Engineer: The target is a eukaryotic proline–tRNA ligase, with this sequence: MLDYYSVSGCYILKPWSYSIWETIQEWFNAQIKELGVENSYFPMFVSSKVLEREKNHIEGFSPEVAWVTRAGNSDLEEPIAIQPTSETAMYPYYAKWIKSYRDLPLKLNQWNSVVRWEFKSPQPFLRTREFLWQEGHTAHLTKPEADAEVRQILKLYRRVYEELLAVPVIPGTIMLIVL

The starting minibinder is: MPRARVVSRSDAGSSEVIIRDDDDDDDDWLLIEPIVVSIELEDDDGTYYVVTYTIRFEPVRLE

Modelled complex:
């Protein structure tokens, strides 16, 4: 299912484990496209200036950031971050693209990988430094529209567990399944 | 630069772990972790709401 890699906290997903992710991707991607969501890609690099400006404006999240300080044989004048999520890169462009109510809704998704460097987890397991993820960012004019999207997405996420993985959702519980 | 604040946060529950088949006897597991967050953004052109929803998929090792 997995193999260990030469960089600490990184793993190789063999075909069996990766096929679980493929199943989620195929199904979930189709579901959100029915909601009008389109896939896009934002770069993984974020400038130090942009990252510093944004990290205290987004409540509830401040991950450990990995920095690139060299390229080739040279030190960078300013380090660049490998983003732990894409919001920092996306918000300036959402502000640029959304000029009036006519530009809403804007519904984007990304399938990518992210890096979160070195942290102590309060959970009973060690987390990876690089992981696969899906991230959707859908902008809405009104709070009721946003709330409706939240409810639709939560329903889809429950169906990933219950229909694709055949796992009942039990709040506050880590579920262990031998297949 | 837009200003942002979190309006709401939801998840489907706590973190969930999916085990590989019986052929592997290590403590290696797959974590699937969904989160939904609603954020209010305010800039010079007005206020709008962004729903951010993520599924994190990663190997983990139980301690």
């Amino acid at each position: 299912m997995l193999d260990y890699y030469s960089v600490s906290g990184c793993y190789i997903l063999k075909p069996w484990s990766y096929s679980i992710w493929e199943t989620i991707q195929e199904w979930f991607n189709a579901q959100i496209k029915e909601l009008g969501v389109e896939n896009s890609y934002f770069p993984m690099f974020v400038s130090s200036k942009v990252l510093e400006r944004e990290k205290n404006h987004i409540e509830g999240f401040s991950p450990e950031v990995a920095w690139v300080t060299r390229a080739g044989n040279s030190d960078l004048e300013e380090p660049i971050a490998i983003q732990p999520t894409s919001e920092t890169a996306m918000y300036p462009y959402y502000a640029k693209w959304i000029k009036s109510y006519r530009d809403l809704p804007l519904k984007l998704n990304q399938w990518n990988s992210v890096v979160r460097w070195e942290f102590k987890s309060p959970q009973p397991f060690l987390r990876t430094r690089e992981f696969l993820w899906q991230e959707g960012h859908t902008a809405h004019l009104t709070k009721p529209e946003a709330d409706a999207e939240v409810r639709q997405i939560l329903k889809l996420y429950r169906r990933v567990y219950e229909e694709l993985l055949a796992v009942p959702v039990i709040p506050g519980t880590i579920m262990l399944i031998v297949l | 630069m837009p200003r942002a604040r979190v309006v709401s946060r939801s998840d489907a529950g706590s973190s969930e772990v999916i085990i590989r088949d019986d052929d592997d006897d290590d403590d290696d597991w797959l974590l699937i972790e969904p989160i939904v967050v609603s954020i209010e953004l305010e800039d010079d052109d007005g206020t709008y709401y962004v729903v951010t929803y993520t599924i994190r998929f990663e190997p983990v090792r139980l301690e």

How does it sit?

Analyst: Its third strand pairs backbone to backbone with the target between L132 and H140. Binder Y53, I55 and F57 meet hydrophobic helix faces, while binder E33 and E58 form salt bridges with target R127. All structures and binding outcomes here come from computation, not measurement.

Engineer: Take L31R+E58G+R61M. L31 lies against target F125 and R127, E58 binds R127 and T128, and R61 hydrogen-bonds to Y4.

Analyst: This variant is predicted to bind worse. G58 loses its contacts, R31 puts positive charge beside target R127, and M61 trades Y4 for Y11. Replacing attraction to R127 with repulsion probably contributes.

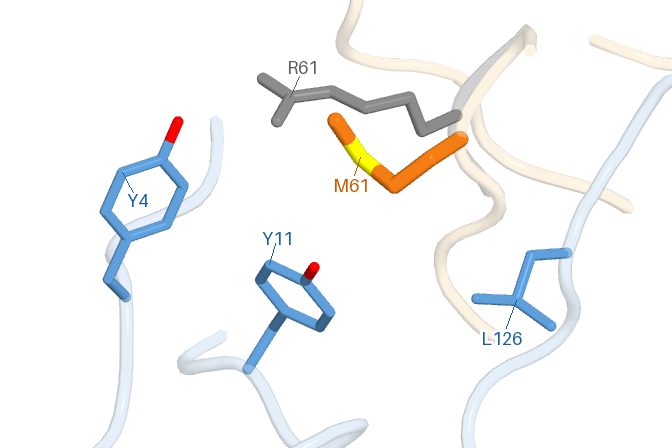
R61M with target Y4, Y11 and L126; close-ups show the old side chain gray, the new orange and target residues blue. Here and below, any dashes link polar atoms that lie close in one sampled model; only those that persist from model to model count as bonds in the text.

Engineer: What about R5K+E16N+F57L? R5 and E16 graze the target; F57 sits among its L13, I20, W21 and L132.

Analyst: Predicted affinity is about unchanged, so the start remains the working design. L57 keeps target L13, W21 and the backbone bond to L132, and N16 adds a backbone bond to M175. Leucine seems an adequate hydrophobic substitute in this combination.

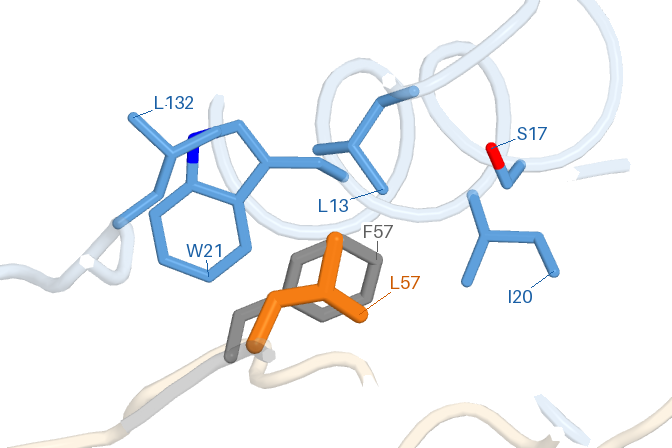
F57L with target L13, I20, W21 and L132.

Engineer: And R20P+E63Q? R20 brushes the target, and E63 contacts its P124 and L126.

Analyst: The modelled interface holds level. P20 makes no lasting contact, while Q63 keeps the backbone bond to target P124 and adds F125. The terminal side chain's charge appears dispensable.

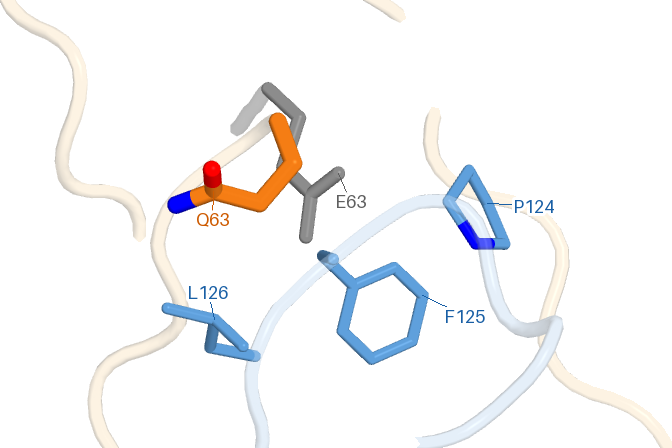
E63Q with target P124, F125 and L126.

Engineer: Next is R5Y+D26Q+Y48F. R5 skims target E59, D26 has no stable partner, and Y48 rests on I98 and A139.

Analyst: That is a predicted loss. F48 keeps those neighbours, Q26 stays free and Y5 reaches target L179. Binder M1 and P2 lose some helix contacts, but the cause is unclear.

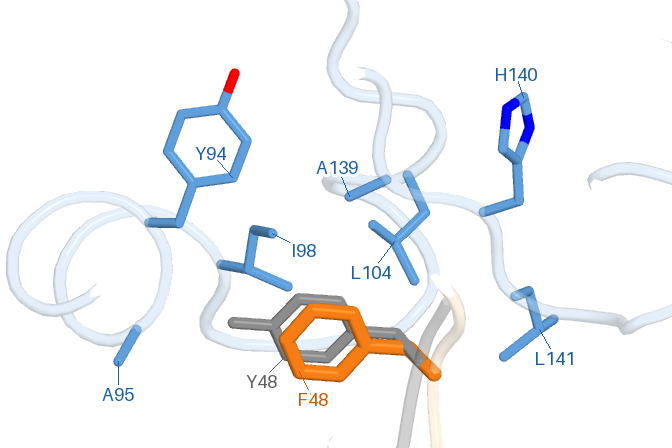
Y48F with target I98, L104 and A139.

Engineer: How about W29F+Y48F+I55L? W29 touches target L176, Y48 again I98 and A139, and I55 meets W21, Q134 and Y157.

Analyst: Predicted binding stays much the same. F29 moves to target F125, F48 keeps its partners, and L55 loses W21 but still pairs with Q134. Since Y48F recurs here, it need not explain the previous loss.

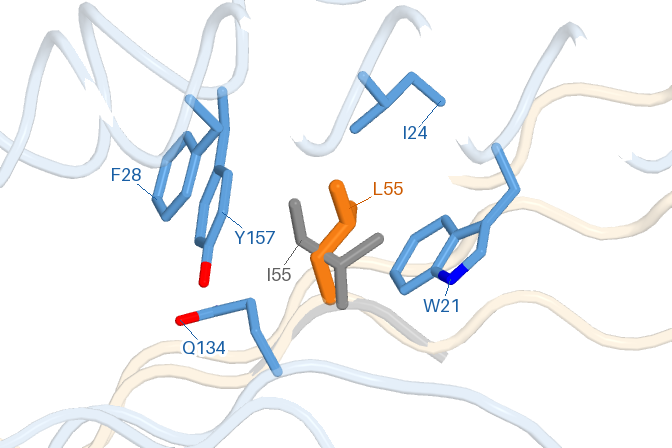
I55L with target W21, Q134 and Y157.

Engineer: Consider E16R+L41M. E16 lightly touches target Y161, T173 and M175; L41 lies on Y91.

Analyst: No real change in affinity is expected. R16 hydrogen-bonds to target Q123 and pairs with the T173 and M175 backbone, while M41 retains Y91. Contacts lost elsewhere may offset the additions.

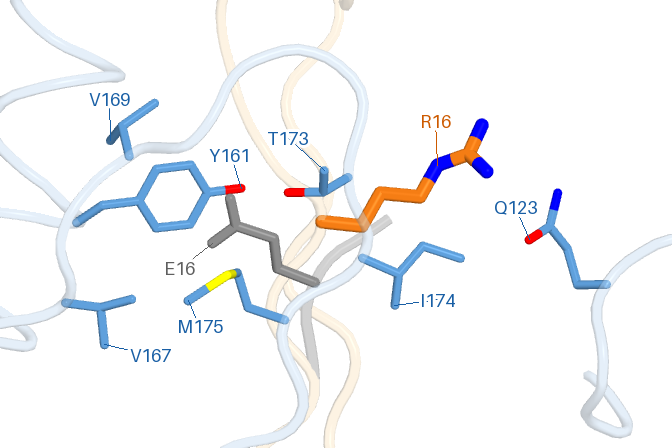
E16R with target Q123, T173, I174 and M175.

Engineer: Then R5S+D28K+L31V? R5 is marginal, D28 hydrogen-bonds to target Y4, and L31 covers F125 and R127.

Analyst: The modelled interface deteriorates. S5 makes no lasting contact, K28 bonds to the target's L2 backbone instead of Y4, and V31 hardly reaches its partners. Valine may be too short for that loop.

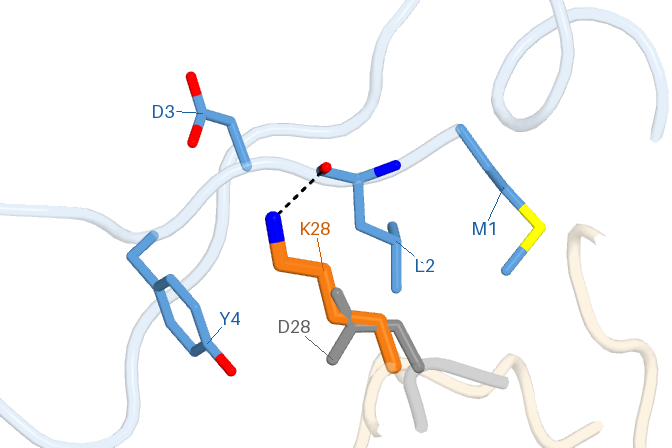
D28K with target L2 and Y4.

Engineer: What of I18V+V51L+F57M? I18 grazes the target, V51 fits against its A146, E149 and V150, and F57 occupies the hydrophobic site by W21.

Analyst: Predicted affinity decreases. V18 stays peripheral, L51 loses target A146, and M57 loses L13. Backbone pairing survives at 51 and 57, so poorer side-chain fit is a plausible cause.

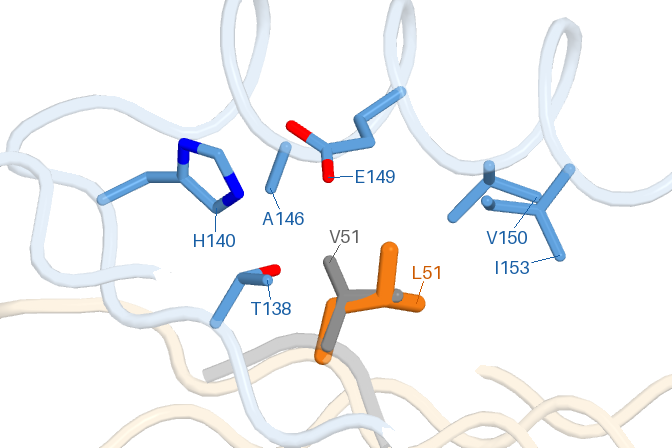
V51L with target A146, E149 and V150.

Engineer: Now D43L+Y53F. D43 just reaches target A95; Y53 nestles among F28, I153 and Y157.

Analyst: This pair is predicted to bind better and becomes the working design. L43 settles against target A95 and I98, a nonpolar patch that should suit leucine more than aspartate. F53 keeps the main ring contacts and backbone bonds, possibly sparing the cost of burying a hydroxyl. Either mutation could be responsible.

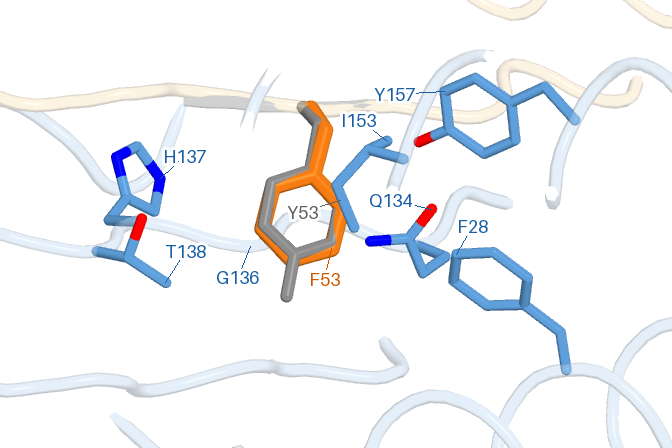
Y53F with target F28, G136, I153 and Y157.

Engineer: On that design, R20Q+Y48W? R20 brushes target W16, and Y48 now lies against I98, L104 and L141.

Analyst: These mutations are expected to reduce affinity. Both new residues keep the same partners, so the contacts leave the result unexplained.

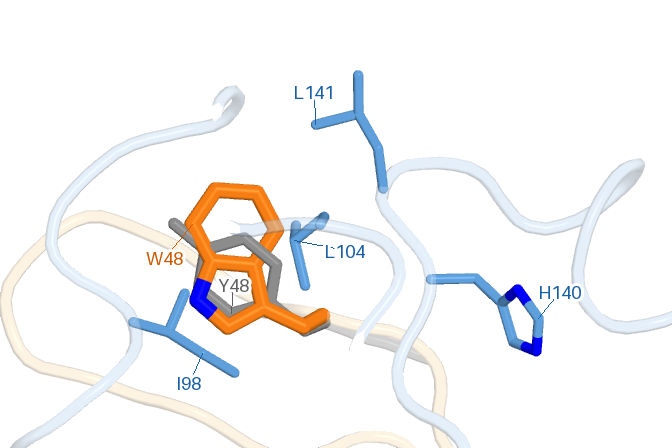
Y48W with target I98, L104 and L141.

Engineer: And R5Y+R20Y? The arginines only skim target H57 and W16, respectively.

Analyst: The prediction is weaker binding. Y5 finds no stable partner and Y20 merely grazes target M1. Binder M1, P2 and V6 each lose a contact, suggesting a loosened N-terminus.

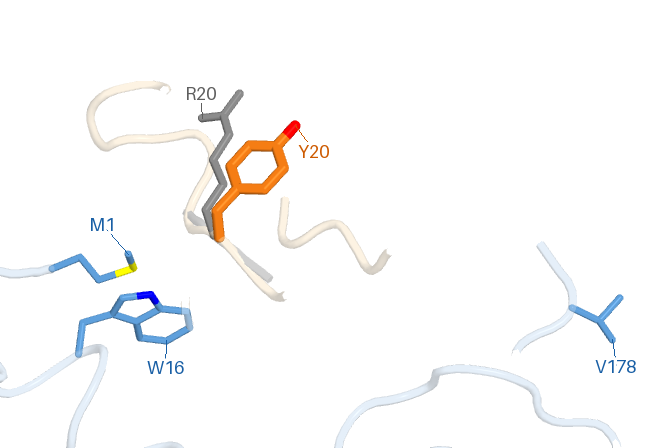
R20Y with target M1, W16 and V178.

Engineer: Take F53W+R56Q+F57H. Both phenylalanines occupy hydrophobic sites, and R56 bridges to target E118 while sitting near R116 and R127.

Analyst: The predicted loss is large. W53 reaches further, to target I32, V37 and N109. Q56 escapes the like charges but loses the salt bridge, and H57 bonds to the S17 backbone. Crowding at 53 and a polar ring amid hydrophobic residues at 57 could outweigh the new contacts.

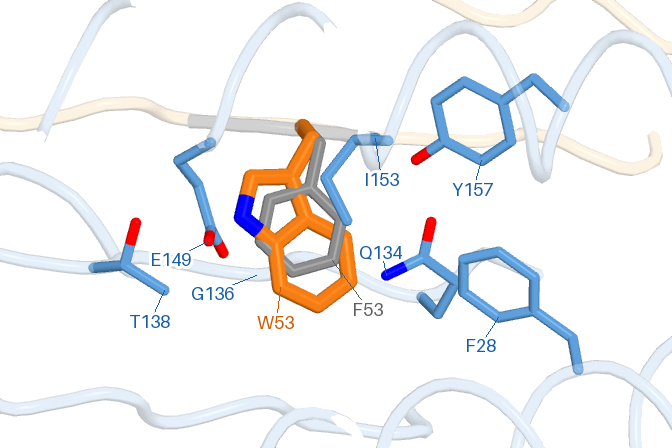
F53W with target F28, I153 and Y157.

Engineer: What about M1V+R20F+E58T? Binder M1 rests on target P92, Y93 and K96, R20 grazes W16, and E58 holds R127 and T128.

Analyst: Affinity is predicted to fall. V1 leaves its patch and F20 finds no partner. T58 touches target R127 and F131 without the salt bridge or T128 hydrogen bonds. As with E58G, losing the carboxylate is a likely contributor.

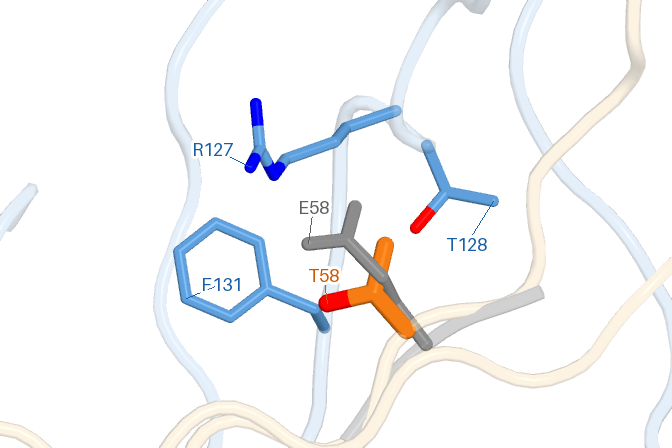
E58T with target R127, T128 and F131.

Engineer: Next, I18L+P34T+T52K. I18 now touches target F125 and pairs with I177, P34 lies on Y157 and Y161, and T52 meets H137.

Analyst: The modelled interface improves, and this becomes the working design. L18 adds target I174, L176 and a backbone bond to M175. T34 hydrogen-bonds to Y161, which proline's side chain cannot do. K52 is long enough to bond with T85 and form a salt bridge with E87. All plausibly help, though none is isolated.

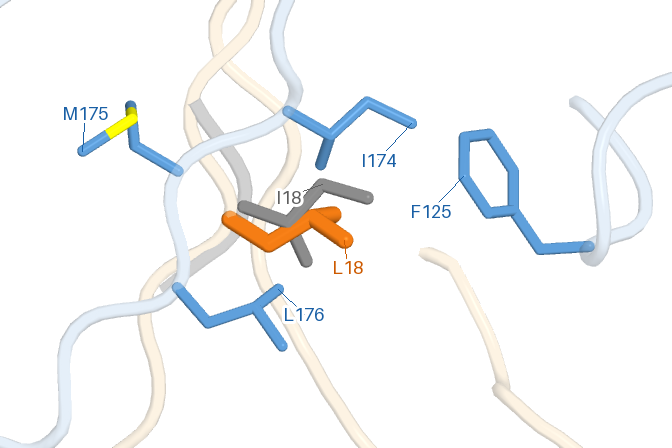
I18L with target F125, I174, M175 and L176.

Engineer: From there, E33L+L62E? E33 forms a salt bridge with target R127, and L62 leans on F125.

Analyst: It is predicted to bind far worse, and the pose shifts. L33 now meets target I24 and Y161, while E62 stays against F125. Removing a salt bridge and placing charge against an aromatic ring probably both cost.

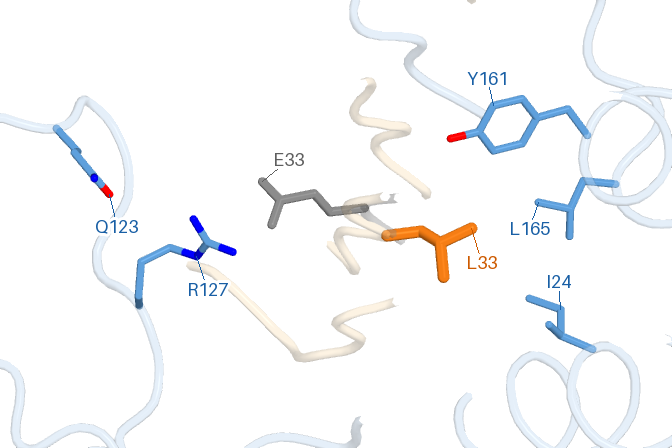
E33L with target I24, R127 and Y161.

Engineer: And A12G+E33R+Y48F? A12 skims target V150 and L154, E33 pairs with R127, and Y48 contacts I98, L104 and L141.

Analyst: Predicted affinity drops. G12 and F48 keep their neighbours, but R33 faces target R127 with like charge. Together with E33L, this suggests that position 33 needs an acid.

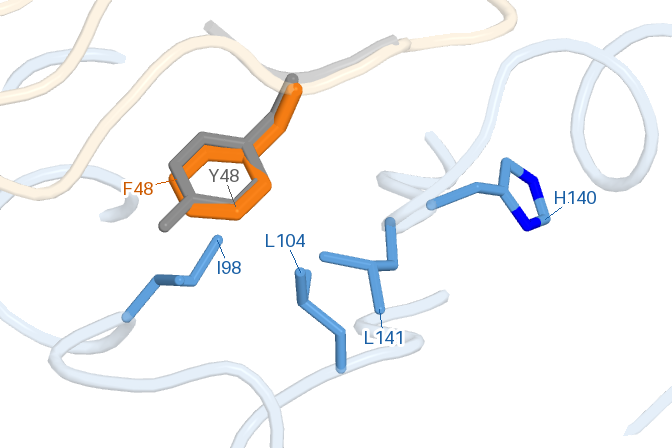
Y48F with target I98, L104 and L141.

Engineer: Which design is best overall?

Analyst: The one carrying D43L+Y53F and I18L+P34T+T52K, predicted to bind far better than the start: MPRARVVSRSDAGSSEVLIRDDDDDDDDWLLIETIVVSIELELDDGTYYVVKFTIRFEPVRLE

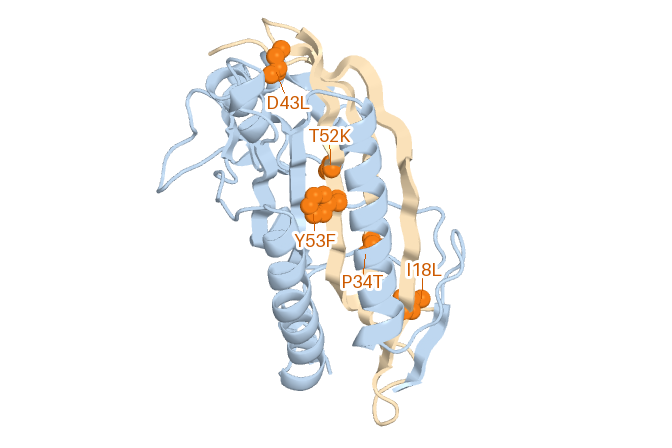
The final complex, with the target pale blue, the binder pale orange and side chains that differ from the start as orange spheres.

Engineer: What does this target want from a binder?

Analyst: The predictions favor backbone pairing along target L132 to H140 and M175 to L179, supported by fitted hydrophobic side chains: binder L18, L31, L43, V51, F53, I55 and F57. Leucine appears tolerated at 55 and 57. They also favor acids at binder 33 and 58 for target R127, lysine at 52 for E87, and threonine at 34 for Y161.

They disfavor positive charge at binder 31 or 33, shorter side chains at 1 or 31, tryptophan at 53, histidine at 57 and glutamate at 62. Every mutation came in a group, so these individual preferences remain inferences.